Redesigning a nanobody against a bacterial quinol monooxygenase

The target was a bacterial quinol monooxygenase: MSDSKLYVIARVIASIDRIEETRELMVSLLEPTRRENGCIRYDLFQNRENPAEFTFIEEWQDQASLDAHLASPHIRDAIAKLPSLFVSGPVITLYDPVS

The starting binder was a 126-residue nanobody: QVQLQESGGGLVAAGGSLRLSCAASGNTSSIFLSGWYRQAPGKERELVASISRSGGTSYADSVKGRFTISRDNAKNTVYLAMASLKPEDTAVYYCAAFVLRYPTPGGSTIILEYYWGQGTQVTVSS

In silico complex, binder last:
């Protein structure tokens, strides 16, 4: 059971006056992340009724792949910009599939 | 929790050098990224440099080649060596630490949080 894929949901809340800037930054992460070894899924969604809320839905081959992602230059650079864009830091949760 | 203490600011002539220090205390094992930011009067706080736990660095264009960020893990201290200082570098400099917090030990939720120091003034005179 075991060496299974990781399923990740990451949610962020942008400052109301920084929604477009946040969207552009988040979109810029898609292509570099999808090229990473071990990235199976990396999709971005914006809440239809609260456009400040963005959600990544992710799948990673293993923990080592997710660790490498979090250490990558594109993620490091994005995180350093968060204080100017977000009300609070992202919440990242790992899930087990139920089906 | 993480607490950050900056030091090393002051008055320096243009062309001079300073080295800022940011000592971290508390739950420092959770820090995975640190950064220096600055805020000039009437302006928004801007990113100057960042350094990851693995040592990867990034710099704002305005400071490349003049500023160097570094880290001493044994002392939980991040440094900003500033050289060739210009009057435009005058600002309050803040350090920040980015932490991964696990609200339930052994749990599956990770919260990304960041903490600020109190700031240290750097003034570069003619």
């Amino acid at each position: 059971m075991s060496d299974s894929k990781l399923y990740v949901i990451a949610r962020v809340i942008a400052s109301i006056d920084r929604i477009e800037e946040t969207r552009e930054l988040m979109v810029s992460l898609l292509e570099p992340t999808r090229r990473e070894n071990g990235c199976i899924r990396y999709d971005l969604f914006q809440n239809r009724e609260n456009p400040a809320e963005f959600t990544f839905i992710e799948e990673w081959q293993d923990q080592a792949s997710l660790d490498a992602h979090l250490a990558s230059p594109h993620i490091r650079d994005a995180i350093a910009k968060l204080p100017s864009l977000f009300v609070s830091g992202p919440v990242i949760t790992l899930y087990d599939p139920v089906s | 929790q993480v607490q950050l203490q900056e030091s090393g600011g002051g008055l320096v002539a243009a062309g001079g050098s300073l080295r800022l220090s940011c000592a971290a205390s508390g739950n420092t094992s959770s820090i995975f990224l640190s950064g220096w930011y600055r805020q000039a009067p009437g302006k928004e706080r801007e990113l100057v440099a960042s350094i990851s736990r693995s040592g990867g660095t990034s710099y704002a264009d305005s400071v490349k080649g003049r500023f160097t960020i570094s880290r001493d893990n044994a002392k939980n201290t991040v440094y900003l060596a500033m050289a060739s200082l210009k009057p435009e570098d005058t600002a309050v400099y803040y350090c920040a630490a980015f932490v991964l917090r696990y609200p339930t030990p052994g749990g599956s939720t990770i919260i990304l949080e960041y903490y600020w120091g109190q700031g240290t003034q750097v003034t570069v005179s003619s």

The site combined a helical stretch of the target, including Arg76, Asp77, Ile79, Ala80 and Pro83, with Pro90 and the strand from Val91 to Leu94. The nanobody's CDR3 loop ran along that strand and also helped CDR1, CDR2 and the framework cover the helical surface. Numbering is sequential along each chain and follows no antibody scheme.

All structures and binding changes here were predicted by a model, not measured. Each variant was built on the best design so far, called the template.

The first variant combined S58L and F98Y. In the binder, Ser58 of CDR2 had hydrogen-bonded to target Asp77, and Phe98 of CDR3 had rested on Ile79 and Pro83. Relative to the template, this variant was predicted to bind worse. The model could not place it reliably. Losing a polar partner for Asp77 or pushing a hydroxyl into a nonpolar patch might each have hurt.

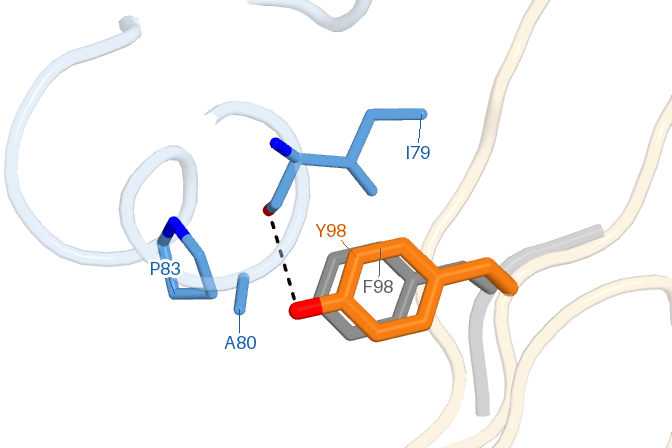
F98Y beside target Ile79, Ala80 and Pro83, with the old side chain gray, the new one orange and target residues blue. In every panel, a dashed line is a polar contact in that particular model; the description keeps to bonds found in a majority of the models.

Y114R replaced a CDR3 tyrosine that lay against target Pro83. Predicted affinity afterward stood below that of the template. The arginine only grazed Leu82, Pro83, Phe86 and Val87, suggesting that a flexible, charged chain covered the proline less well than an aromatic ring.

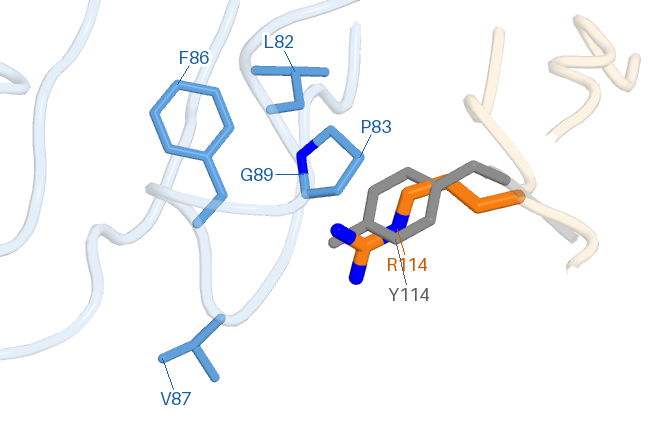
Y114R near target Leu82, Pro83, Phe86 and Val87.

Next came L33V, F98Y, I111L and Y114F together. Leu33 in CDR1 had touched target Arg76 and Ile79, while in CDR3, Phe98 had met Ile79 and Pro83, Ile111 had met Val91, and Tyr114 had met Pro83. Per the model, binding moved sharply downward from the template. No dependable pose emerged to identify a culprit, though reshaping so much packing at once may have been too disruptive, even with conservative replacements.

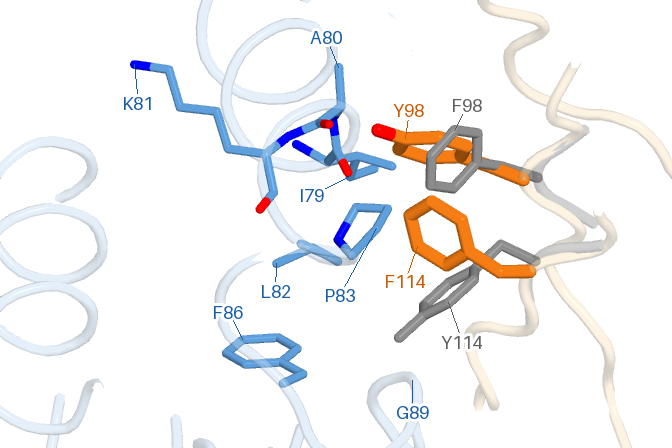
F98Y and Y114F overlaid on the template's pose, near target Ile79, Ala80 and Pro83.

L112F enlarged a CDR3 residue that sat against target Ile79 and Pro90 and shared a backbone hydrogen bond with the latter. Carrying it, the binder formed a predicted interaction that roughly matched the template's. Phenylalanine kept those contacts and also reached Gly89 and Ile92. There was apparently room for a ring but little benefit, and leucine stayed.

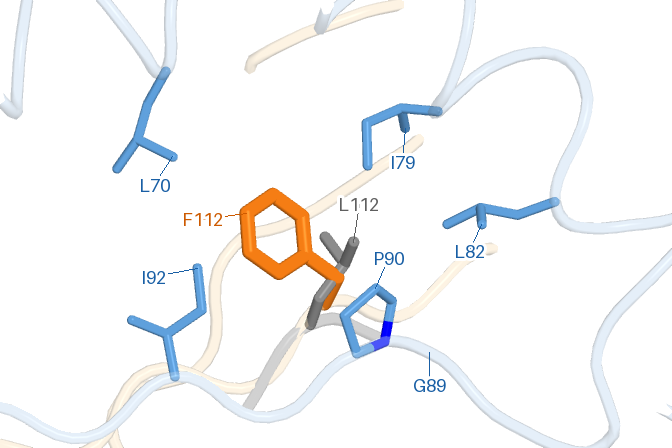
L112F among target Ile79, Gly89, Pro90 and Ile92.

F32I and L33M changed neighbors in CDR1 that both touched target Ile79, with Leu33 also meeting Arg76. Against the target, this form was predicted to perform on a par with the template. Ile32 scarcely reached Ile79, Met33 added Ala80 to the leucine's contacts, and binder Ser58 lost its bond to Asp77. Gains and losses may have canceled, and neither replacement was kept.

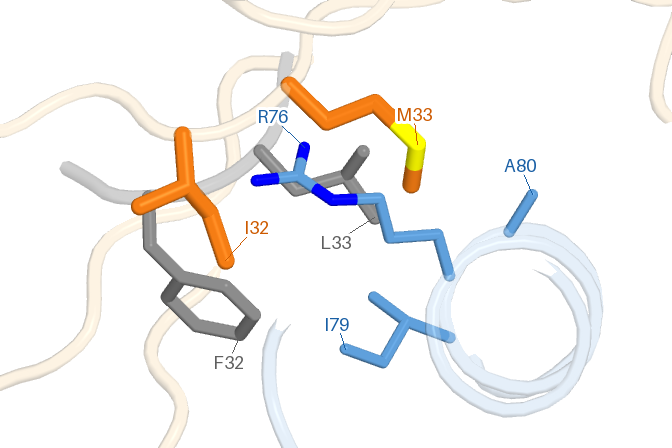
F32I and L33M beside target Arg76, Ile79 and Ala80.

Another variant joined S52G and S54D in CDR2 with L100M and Y114R in CDR3. Ser52 had brushed target Arg76, Tyr114 had covered Pro83, and neither Ser54 nor Leu100 had a consistent partner. Relative to the template, the combination was predicted to bind better, and all four replacements were carried forward.

Asp54 now formed a salt bridge with target Arg76, which Gly52 still brushed, and Met100 lightly touched Leu70 and Ile79. Arg114 made the same glancing contacts as before. Elsewhere in the binder, Tyr37 gained packing against Pro83, while Ser58 and Thr109 lost their hydrogen bonds to Asp77 and Thr93. The charge pair was a tempting explanation, but no single replacement could be credited. Since Y114R alone had been unfavorable, the others may have outweighed it.

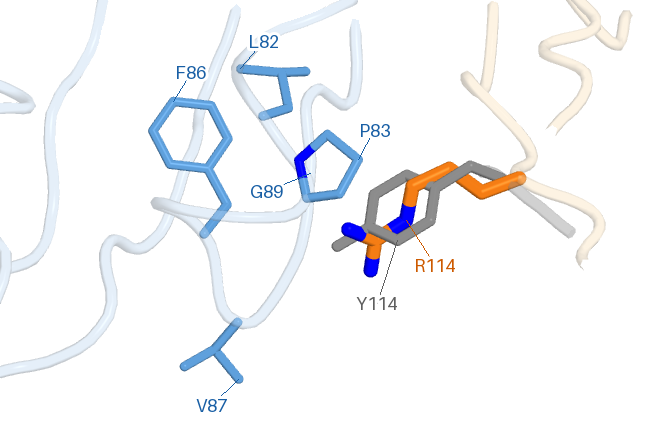
Y114R alongside target Leu82, Pro83, Phe86 and Val87.

Y102R and L112I both fell in CDR3. Tyr102 had made no lasting target contact, whereas Leu112 had lain against Ile79 and Pro90, with a backbone bond to Pro90. Computed affinity after these replacements stood above that of the template, so both were adopted. Arg102 also found no steady partner, and Ile112 kept the packing but lost the backbone bond. Along the loop, Ser108 gained a hydrogen bond to the backbone of target Leu94, and Thr109 regained its bond to Thr93. The loop may have settled better against the strand, through either replacement or both.

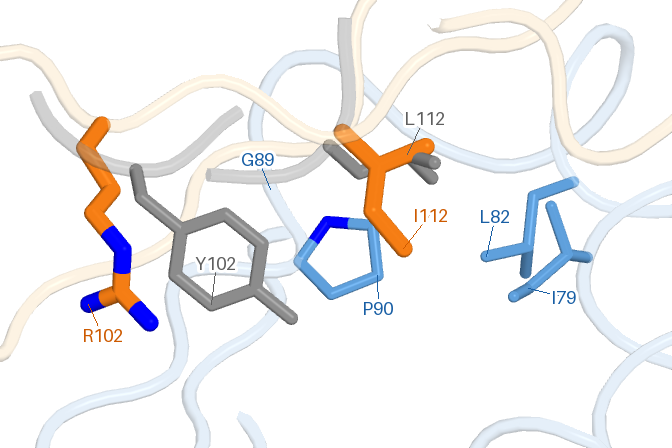
L112I and Y102R, shown with target Ile79, Leu82, Gly89 and Pro90.

L33Y, D54H, F98A and I110L spanned all three CDRs. Leu33 had been touching target Arg76, Ile79 and Ala80, Asp54 pairing with Arg76, Phe98 covering Ile79 and Pro83, and Ile110 bonding backbone to backbone with Ile92. Per the model, binding fell far below the template's. Without a trustworthy pose the cause stayed open, but removing both a large nonpolar ring and a negative charge could plausibly have undermined the hold on the helical surface.

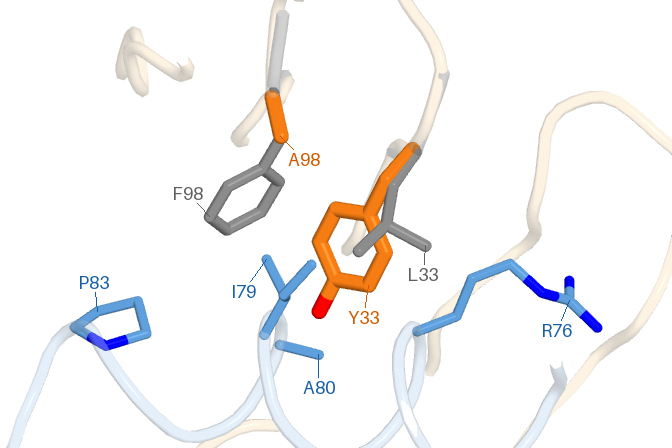
L33Y and F98A overlaid on the template's pose, with target Arg76, Ile79, Ala80 and Pro83.

I110S put a small polar residue where CDR3 hydrogen-bonded to the backbone of target Ile92. With it, the binder's modeled interaction was about as strong as that of the template, which was retained. Serine made the same bond. Because that bond joined main-chain atoms, it probably depended little on the side chain.

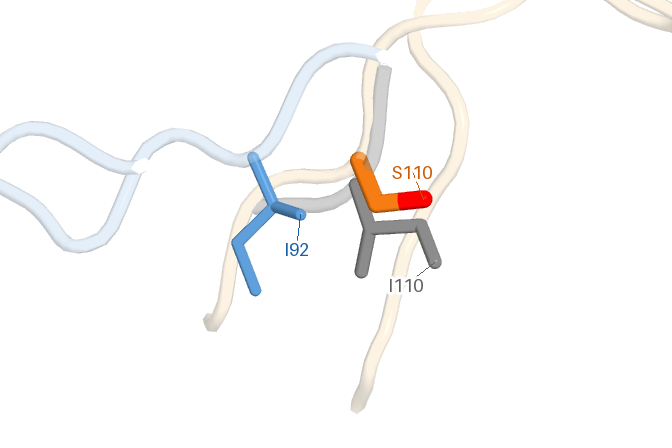
I110S opposite target Ile92.

L33F and G56L added bulk in CDR1 and CDR2. Leu33 had contacted target Arg76, Ile79 and Ala80, and Gly56 had only skimmed Arg76. This form was predicted to perform worse against the target than the template. Phe33 kept the same partners and the backbone of Leu56 gained a hydrogen bond to Arg76, so the contacts did not explain the decline.

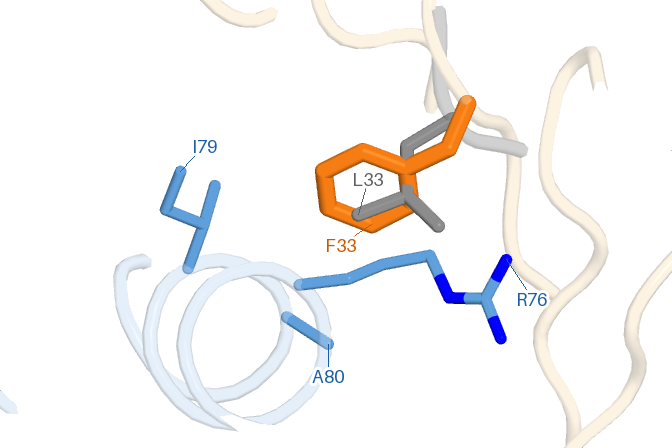
L33F beside target Arg76, Ile79 and Ala80.

S58T and S108G replaced two binder serines. Ser58 had been in faint contact with target Asp77, while Ser108 had both packed against Leu94 and hydrogen-bonded to its backbone. Relative to the template, this variant was expected to bind about the same, and it was not kept. Thr58 rested on Asp77, and Gly108 retained only the bond between backbones. That bond may have sufficed, or the threonine may have offset a loss.

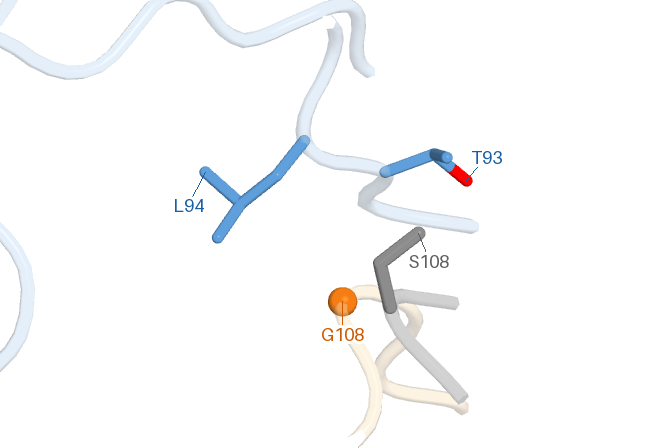
S108G near target Thr93 and Leu94.

G52K, S58G, S108T and T109S came as a group. In CDR2, Gly52 and Ser58 had grazed target Arg76 and Asp77 respectively, and in CDR3, Ser108 and Thr109 had bonded to Leu94 and Thr93. Expected affinity stood far below that of the template, and the model found no convincing arrangement for the complex. A long, positive lysine beside Arg76 was one suspect, although its effect was not isolated.

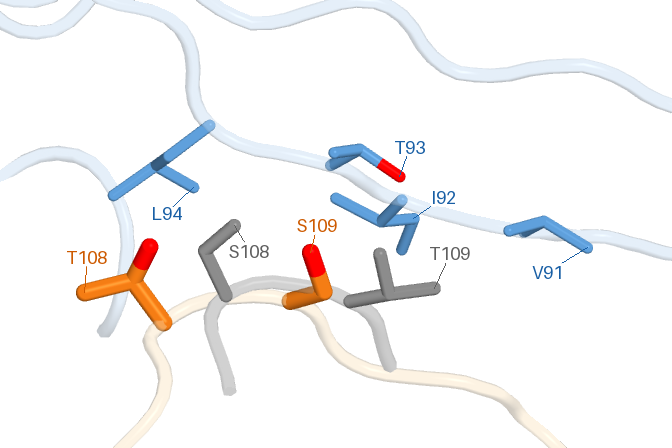
S108T and T109S along target Val91, Ile92, Thr93 and Leu94.

L33I moved the branch point of the CDR1 side chain lying on target Arg76, Ile79 and Ala80. Per the model, binding moved neither up nor down appreciably, and the template stayed. Isoleucine lost Ala80 but held the other contacts. Together with the earlier methionine variant, this suggested some tolerance for nonpolar chains of about leucine's size.

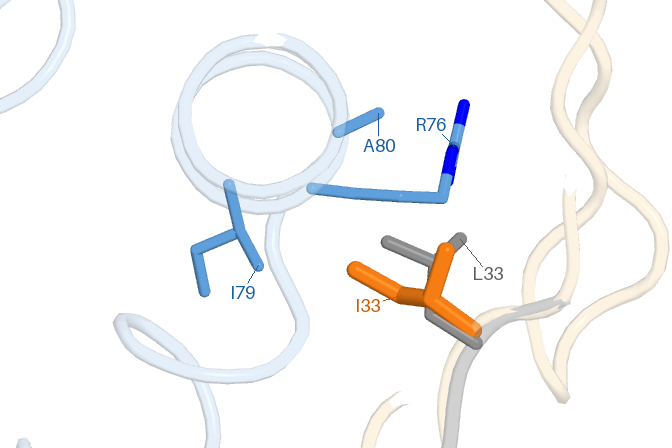
L33I with target Arg76, Ile79 and Ala80.

G52T gave a branched side chain to the CDR2 glycine that just reached target Arg76. Carrying it, the binder formed a much weaker predicted interaction than the template did. Thr52 pressed against Arg76, and the salt bridge from binder Asp54 disappeared. The threonine may have crowded the arginine or strained the loop, with the broken bridge possibly just a symptom.

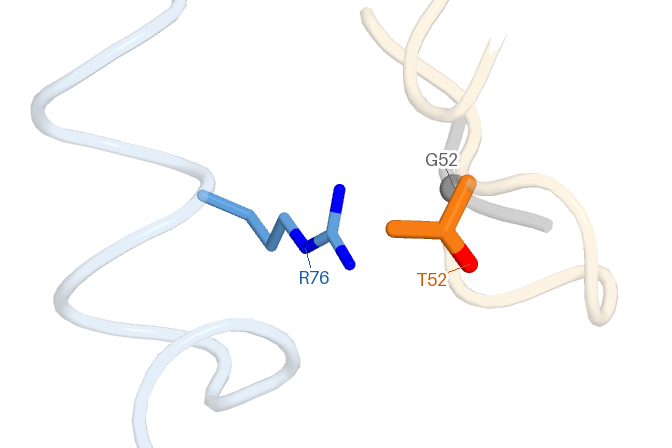
G52T next to target Arg76.

D54S and T109V changed the binder's salt-bridge partner for Arg76 and its hydrogen-bond partner for Thr93. Against the target, the modeled variant performed on a par with the template, and it was not adopted. Ser54 had no stable contact, Val109 leaned on Thr93, and binder Ser108 lost its extra bond to Leu94. The salt bridge thus looked dispensable here, so its loss alone was unlikely to explain the G52T result.

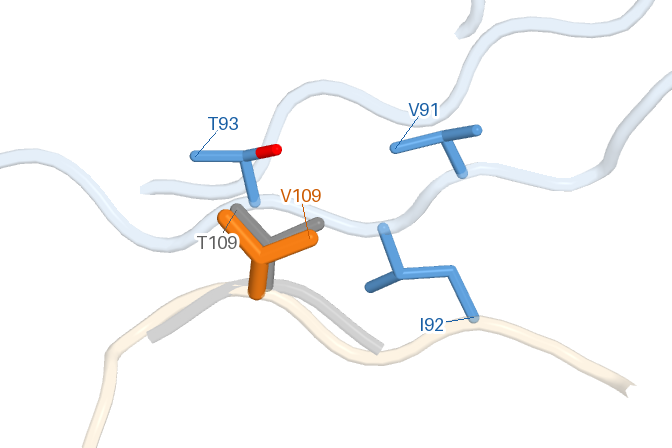
T109V beside target Val91, Ile92 and Thr93.

F32Y added a hydroxyl to the CDR1 ring that rested on target Ile79. Relative to the template, this variant was predicted to bind better, and it was kept. Tyr32 hydrogen-bonded to the backbone of Leu70 and packed against Leu70, Arg76 and Ile79, although binder Ser108 lost its extra bond to Leu94. The hydroxyl likely anchored the ring while preserving the nonpolar contact that isoleucine had barely made.

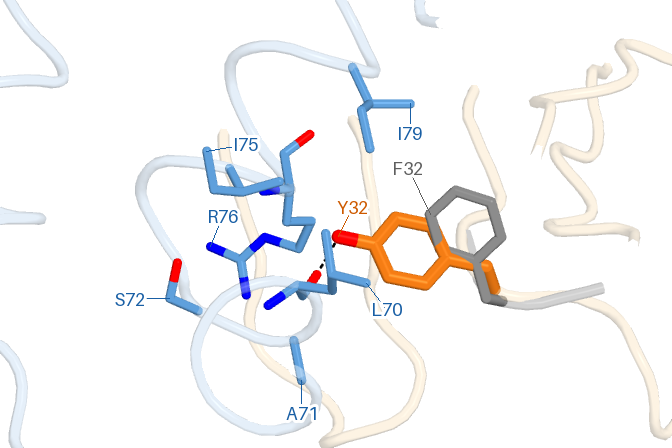
F32Y among target Leu70, Ile75, Arg76 and Ile79.

The best design overall carried F32Y, S52G, S54D, L100M, Y102R, L112I and Y114R, and was predicted to bind far better than the start, with a confidently modeled interface: QVQLQESGGGLVAAGGSLRLSCAASGNTSSIYLSGWYRQAPGKERELVASIGRDGGTSYADSVKGRFTISRDNAKNTVYLAMASLKPEDTAVYYCAAFVMRRPTPGGSTIIIERYWGQGTQVTVSS

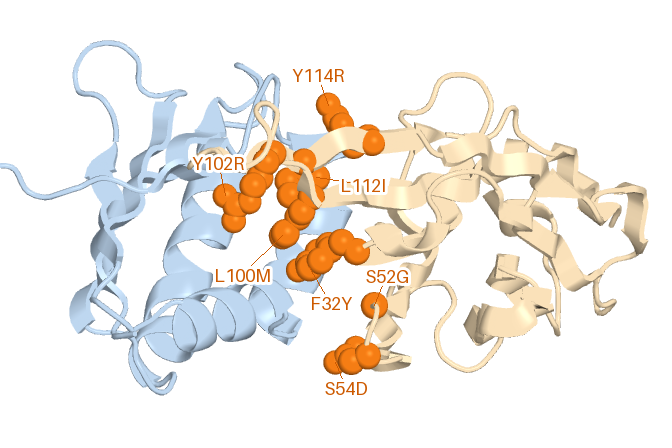
The final complex, with the target pale blue, the binder pale orange and side chains that differ from the start as orange spheres.

The predictions favored a binder that surrounded target Ile79, Ala80 and Pro83 with nonpolar surface. That came from a medium-sized aliphatic residue at binder position 33, phenylalanine at 98 and a hydrophobic residue such as isoleucine at 112, supported by framework Tyr37, Leu47 and Trp116. Tyrosine at 32, supplying both a ring and a bond to the target's Leu70 backbone, gave the clearest individual gain.

Along the target strand, the predictions favored keeping backbone pairing through binder positions 108 and 110, with some latitude in side chains. Near target Arg76, they favored a very small residue at 52. Binder Glu44 and Asp54 complemented target Arg18 and Arg76, though Glu44 was never varied and Asp54 appeared optional. The replacements to avoid were added bulk at 52 and, on its own, arginine in place of Tyr114. Aromatic rings at 33 and replacements of Phe98 also deserved caution, having appeared only in combinations predicted to bind worse.